Side-chain substitutions in a minibinder designed against a GIY-YIG nuclease family protein

The target was a GIY-YIG nuclease family protein from a Dependentiae bacterium, or possibly one domain of it. The site spanned a helical region near its C-terminus and the neighboring strands and loops. All structures and outcomes here were computed, so they are predictions of binding and not experimental measurements.

Target sequence: MEFYLYILKCNDESYYIGHTENLEKRVSEHNEGLYKCYTFNRRPLKLVYTEKFTSRLEALTAERKIKKWTRQKKERLIMFGWKSFIK

Starting 91-residue binder: MSEEEVEREAERIARAVVRNALEALRRGEPHVYVSVPQRFLQSRGAQLRFARALRRAMRRVLRENPDLPPRVKRFGRRYIRVAEDIIRDYQ

Structure prediction before any mutation:
């Protein structure tokens, strides 16, 4: 079973980070307004980053880590990928 | 990757960033990112070379187009800031 970390860019230029087992369904649900959460009043949303994991714990751990990052670090991940952080 | 290929791809990305941001602004949508192709990022040295090339290209595109909408210029400057962050990490 595959688990996905994802980043959505909101219409106000902010970012939402989450994880899911089904990317297409989750992004569609956010844009349709099925969730009364951060993204609801910030639609339309664009998927700008995904990463696949083999466990939910790994995806959740990555989500929690990235949520704490500055805007610039999130953008570095989106533009250049994880390899840009590895020394 | 040759220096010429790096410079050409960085130029392509910089112009695509501006073009895509203008289109997104027109449509009322979030700005679409142009990611750096992984083939240019295969080593720390390659990443540094690409970050420097991208910073140059983006600065040039913004300088040559001073009348761009502020939101588009701001989005382009985000790429410069990310490139600078990568360059700083290698120092």
């Amino acid at each position: 079973m595959e688990f996905y970390l994802y980043i959505l860019k909101c219409n106000d230029e902010s970012y939402y980070i989450g994880h899911t087992e089904n990317l297409e369904k989750r992004v569609s649900e956010h844009n349709e307004g099925l969730y009364k959460c951060y993204t609801f009043n910030r639609r339309p949303l664009k998927l700008v980053y995904t990463e696949k994991f083999t466990s939910r714990l790994e995806a959740l751990t990555a989500e929690r880590k990235i949520k704490k990052w500055t805007r610039q670090k999130k953008e570095r991940l989106i533009m250049f990928g994880w390899k840009s952080f590895i020394k | 990757m040759s220096e010429e290929e790096v410079e050409r791809e960085a130029e392509r990305i910089a112009r695509a960033v501006v073009r895509n941001a203008l289109e997104a602004l027109r449509r009322g949508e979030p700005h679409v990112y142009v990611s750096v192709p992984q083939r240019f990022l295969q080593s720390r040295g390659a990443q540094l070379r690409f970050a420097r090339a991208l910073r140059r290209a983006m600065r040039r595109v913004l300088r040559e187009n001073p009348d761009l909408p502020p939101r588009v210029k701001r989005f382009g400057r985000r790429y410069i800031r990310v490139a600078e962050d990568i360059i700083r990490d290698y120092q």

In the starting model, a binder loop ran from target Lys46 past Tyr15 to Met79 and Phe80. The binder's second helix also met Phe80, and its third lay along target Arg71 to Phe80. Each mutant was made from the running best, initially this design, and compared with it.

Changing binder glutamine 42 to arginine and tyrosine 79 to phenylalanine gave a mutant that scored far below the starting design. Gln42, in a loop, had grazed target Lys83, while Tyr79, in the third helix, had rested against target Met79. The mutant could not be placed reliably on the target, so the effects of the added charge and the missing hydroxyl remained unclear.

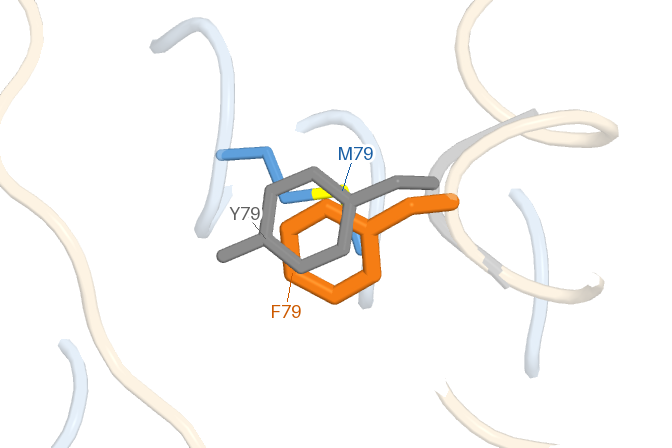
Binder tyrosine 79 to phenylalanine, overlaid on the earlier pose by target Met79, with the old side chain gray, the new one orange and target residues blue. Throughout, dashed lines are the polar contacts of just the one model drawn; some don't hold up in repeat predictions, and the text doesn't count them.

Leucine 41 to glutamate with arginine 71 to histidine also scored far below the start. Binder Leu41, in a loop, had lain against target Phe80, and binder Arg71, in the third helix, had formed a salt bridge with target Glu13. No dependable binding geometry emerged. Either a carboxylate beside the aromatic ring or loss of the ion pair could have been responsible.

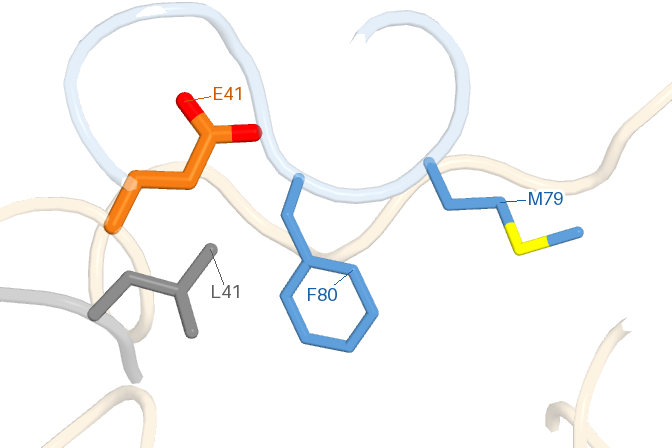
Binder leucine 41 to glutamate, with target Met79 and Phe80.

Histidine 31 to phenylalanine scored above the start and became the running best. At this binder loop position, histidine had only brushed target Lys9, whereas phenylalanine hydrogen-bonded to it through the backbone. Because a phenyl ring cannot form such a bond, the benefit may have come from how the loop sat.

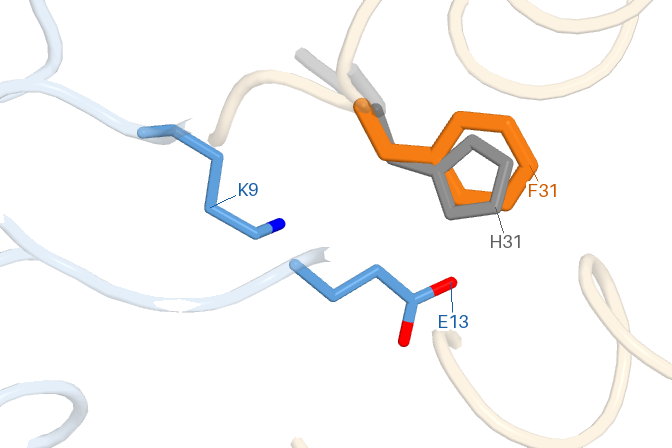
Binder histidine 31 to phenylalanine, with target Lys9 and Glu13.

Valine 36 to threonine together with arginine 78 to leucine fell far below the running best. In the binder loop, Thr36 kept valine's main-chain hydrogen bond with target Met79 but lost its contact with Phe80. In the third helix, Leu78 touched target Glu75 and Met79 and no longer placed a like charge near target Arg71, but it gave up the salt bridge to Glu75. Either loss might have mattered.

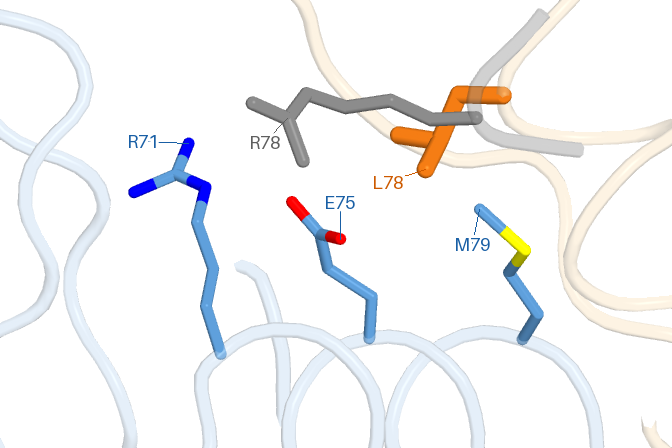
Binder arginine 78 to leucine, with target Arg71, Glu75 and Met79.

With glutamine 47 to methionine, the design scored above the running best and replaced it. Gln47, in the binder's second helix, had scarcely reached target Lys83 and Ser84. Methionine settled against both and against Phe80, as might suit a flexible nonpolar chain. Binder Gln38 and Tyr90 gained hydrogen bonds to the target backbone at Phe80 and Lys83, respectively, although binder Arg44 drew away from target Lys87.

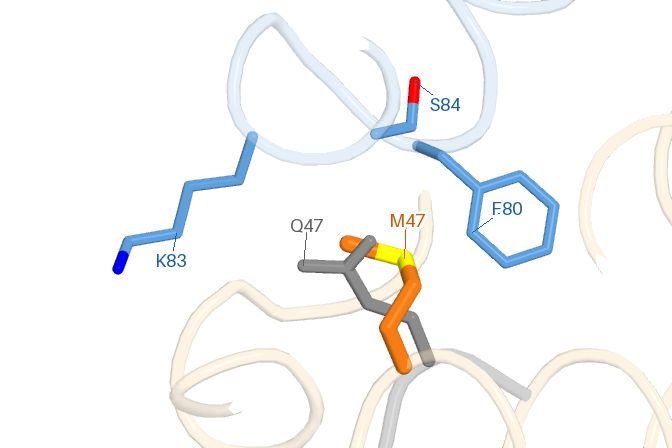
Binder glutamine 47 to methionine, with target Phe80, Lys83 and Ser84.

Tyrosine 33 to histidine plus tyrosine 90 to phenylalanine scored above the running best, and both were carried forward. In the binder loop, His33 kept the hydrogen bond to target Tyr15, gave up those to Lys9 and Glu75, and nestled among Lys9, Tyr15, Val48, Ile78 and Met79. In the third helix, Phe90 lost tyrosine's hydrogen bonds to the target backbone but lay against target Ser84, Ile86 and Lys87. Binder Arg81 and Asp85 also picked up contacts with target Gln72. Better fit may have outweighed the lost bonds, though neither substitution could be credited alone.

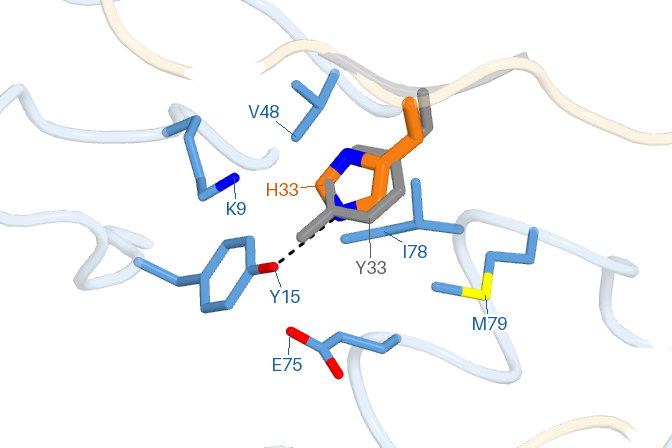
Binder tyrosine 33 to histidine, with target Lys9, Tyr15, Val48, Glu75, Ile78 and Met79.

Arginine 78 to lysine scored below the running best. Binder Lys78 preserved the salt bridge with target Glu75 and remained near the like charge of target Arg71, but no longer leaned against that residue. Binder Pro30 also lost touch with target Cys10 and Pro44. Charge alone therefore seemed insufficient, and arginine's broad, flat guanidinium group may have fitted better.

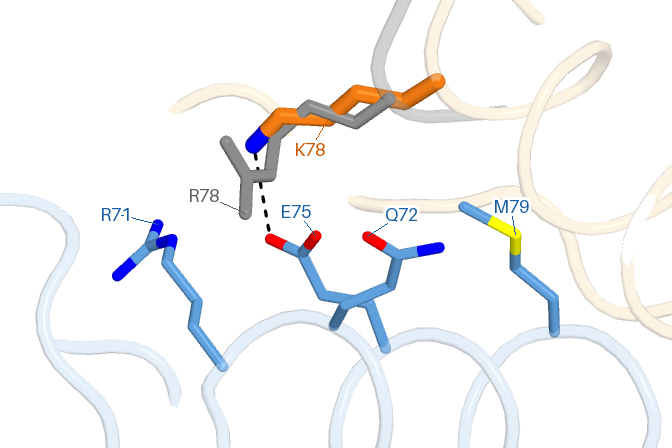
Binder arginine 78 to lysine, with target Arg71, Gln72, Glu75 and Met79.

The mutant combining alanine 51 to glutamate and phenylalanine 75 to glutamine scored far below the running best. Binder Ala51, in the second helix, had touched target Phe80, and Phe75, in the third, had skimmed target Lys9. Neither replacement held a stable contact, and binder Ser35 and Gln38 lost their hydrogen bonds to the target backbone. A charge beside Phe80 or weaker support within the binder could have displaced the loop.

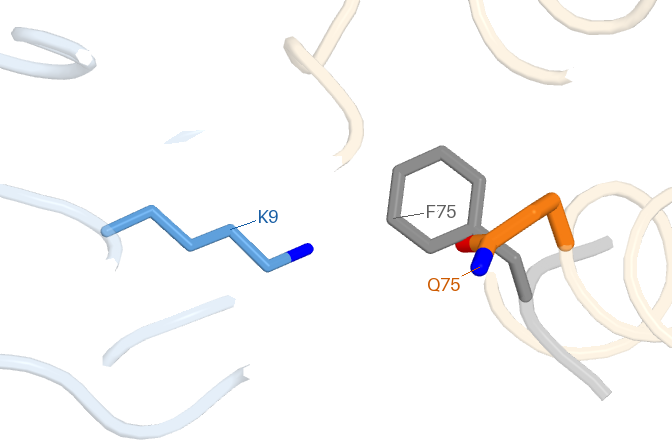
Binder phenylalanine 75 to glutamine, with target Lys9.

Leucine 41 to phenylalanine came in below the running best. The new ring still met target Phe80, but binder Ser35 and Gln38 no longer bonded to the backbone of target Ile78 and Phe80. The extra bulk probably pushed this loop out of position.

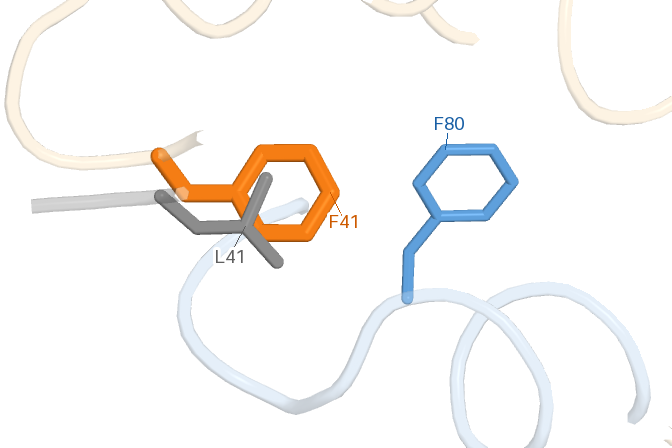
Binder leucine 41 to phenylalanine, with target Phe80.

Glycine 28 to asparagine scored about level with the running best and was not kept. Either residue at this binder loop position made only glancing contact with target Asn11 and Pro44, consistent with a tolerant spot at the rim.

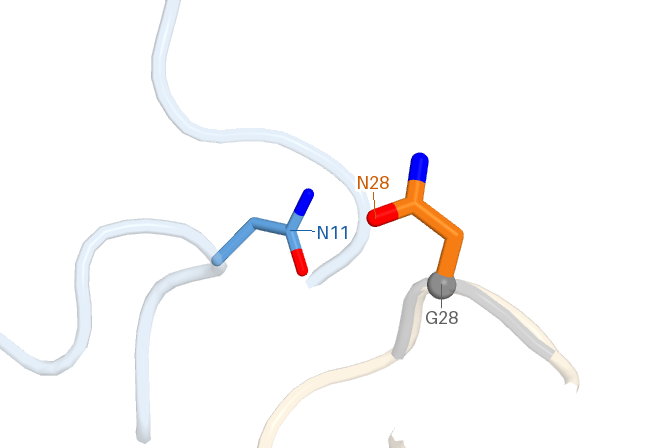
Binder glycine 28 to asparagine, with target Asn11.

Phenylalanine 50 to methionine and isoleucine 86 to phenylalanine together scored far below the running best. In the binder's second helix, Met50 lost the faint contact with target Phe80. In the third, Phe86 met target Arg76, Phe80 and Ser84 as isoleucine had. Binder His33, however, parted from target Tyr15 and Lys9, suggesting that repacking around Phe80 had shifted the interface.

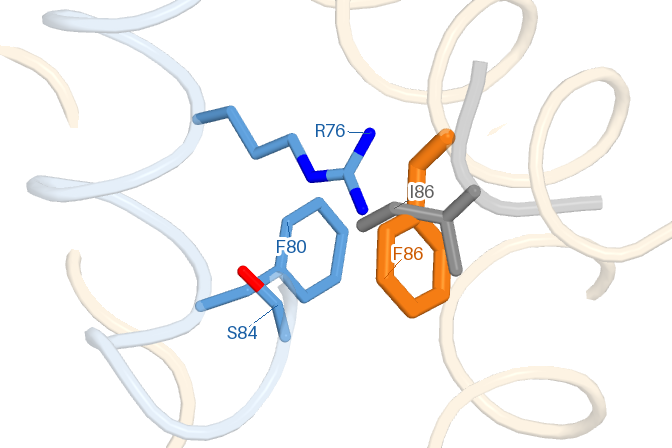
Binder isoleucine 86 to phenylalanine, with target Arg76, Phe80 and Ser84.

Returning methionine 47 to glutamine put the design below the running best. Binder Gln47 traded close contact with target Lys83 and Ser84 for a hydrogen bond to the Lys83 backbone. Binder Asp85 gained a salt bridge with target Arg76, but hydrogen bonds to target Phe80 and Gln72 disappeared. The reversal supported a preference for methionine's nonpolar chain here.

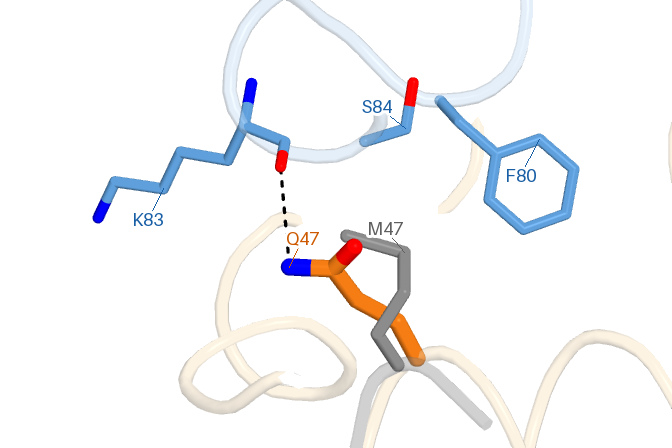
Binder methionine 47 to glutamine, with target Phe80, Lys83 and Ser84.

Glutamate 29 to proline with isoleucine 86 to methionine scored far below the running best. Binder Pro29 touched target Asn11 in place of glutamate's salt bridge with Lys46, while Met86 kept isoleucine's neighbors. Binder His33 again slipped from its seat against target Tyr15. The lost charge, a stiffer loop or the altered shape at position 86 could each have contributed.

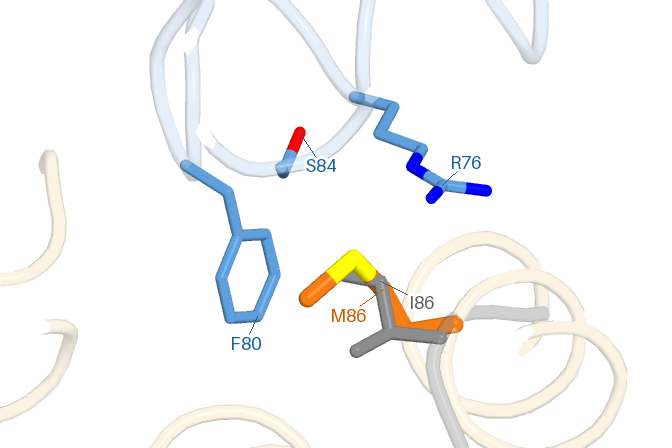
Binder isoleucine 86 to methionine, with target Arg76, Phe80 and Ser84.

Below the running best, too, was glutamate 29 to asparagine paired with arginine 71 to glutamate. Binder Asn29 still touched target Lys46 but could not form a salt bridge. Binder Glu71, now carrying the same charge as target Glu13, made no lasting contact. The missing ion pairs were a likely cause, though their shares could not be separated.

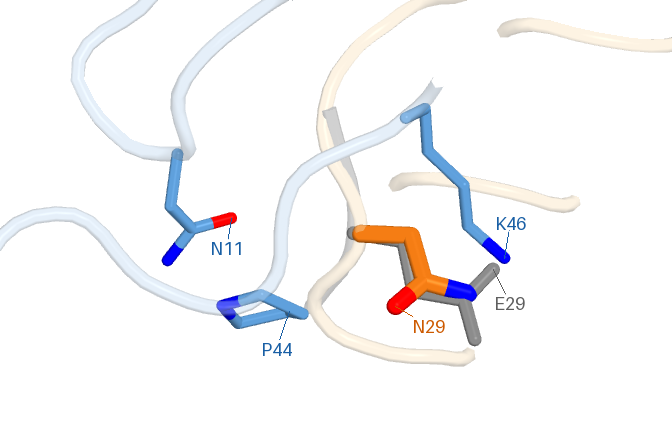
Binder glutamate 29 to asparagine, with target Asn11, Pro44 and Lys46.

Arginine 44 to glutamate scored much the same as the running best, which stayed in place. In the binder's second helix, glutamate lay against target Lys87, which arginine had hardly reached. No salt bridge formed despite the opposite charges, perhaps because this edge was exposed to solvent.

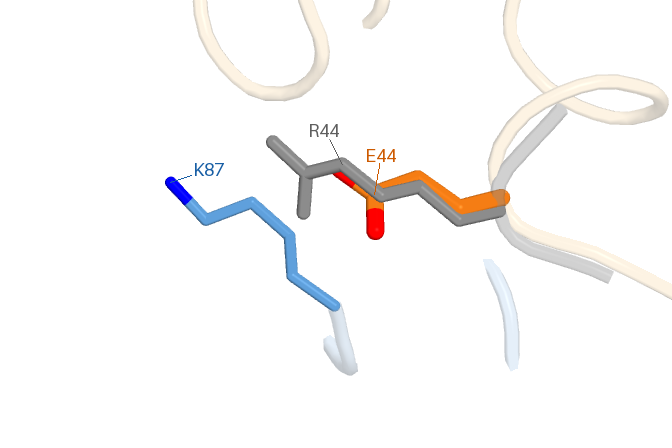
Binder arginine 44 to glutamate, with target Lys87.

Valine 82 to leucine scored below the running best. In the binder's third helix, leucine retained contact with target Glu75, Arg76 and Met79 but lost Phe80, and binder His33 no longer rested against target Lys9, Tyr15 or Val48. The longer side chain may have wedged the surfaces apart.

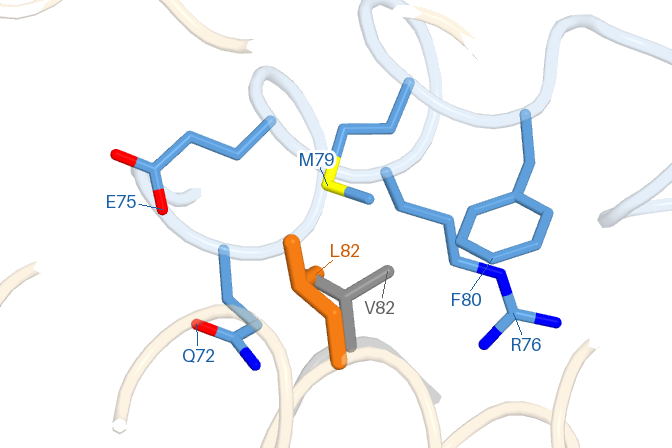
Binder valine 82 to leucine, with target Gln72, Glu75, Arg76, Met79 and Phe80.

The best design overall carried Phe31, His33, Met47 and Phe90. It scored far above the start, and its interface was predicted with confidence.

Final sequence: MSEEEVEREAERIARAVVRNALEALRRGEPFVHVSVPQRFLQSRGAMLRFARALRRAMRRVLRENPDLPPRVKRFGRRYIRVAEDIIRDFQ

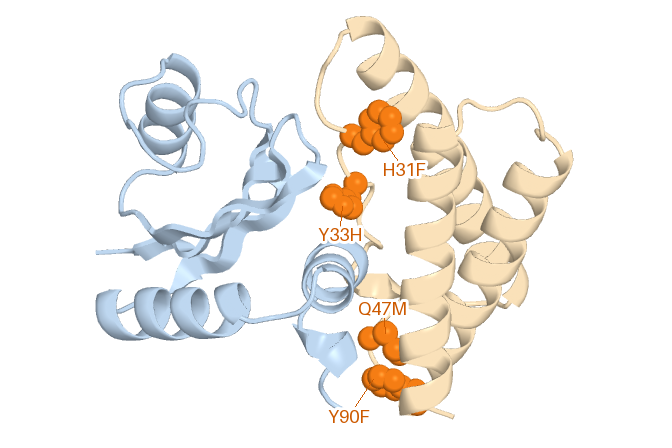
The final complex, with the target pale blue, the binder pale orange and the side chains that differ from the start as orange spheres.

The predictions favored a close nonpolar fit around target Met79 and Phe80, supplied by binder Val36, Leu41, Ala51, Leu54, Tyr79, Val82 and Ile86, with Met47 extending it to target Lys83 and Ser84. In the binder loop, they favored phenylalanine at position 31 and retention of the hydrogen bonds from positions 35, 36 and 38 to the target backbone. His33 beside target Tyr15 and Phe90 by the target's tail were favored as a pair. The best model also held salt bridges from binder Glu29, Arg71, Arg78 and Asp89 to target Lys46, Glu13, Glu75 and Arg76, respectively, while binder positions 28 and 44 appeared tolerant. The predictions argued against larger side chains at binder positions 41 and 82, glutamine at 47 and lysine at 78. Less certainly, because the evidence came from double mutants, they also disfavored breaking the salt bridges, replacing binder Ile86, or placing polar or charged groups against target Phe80.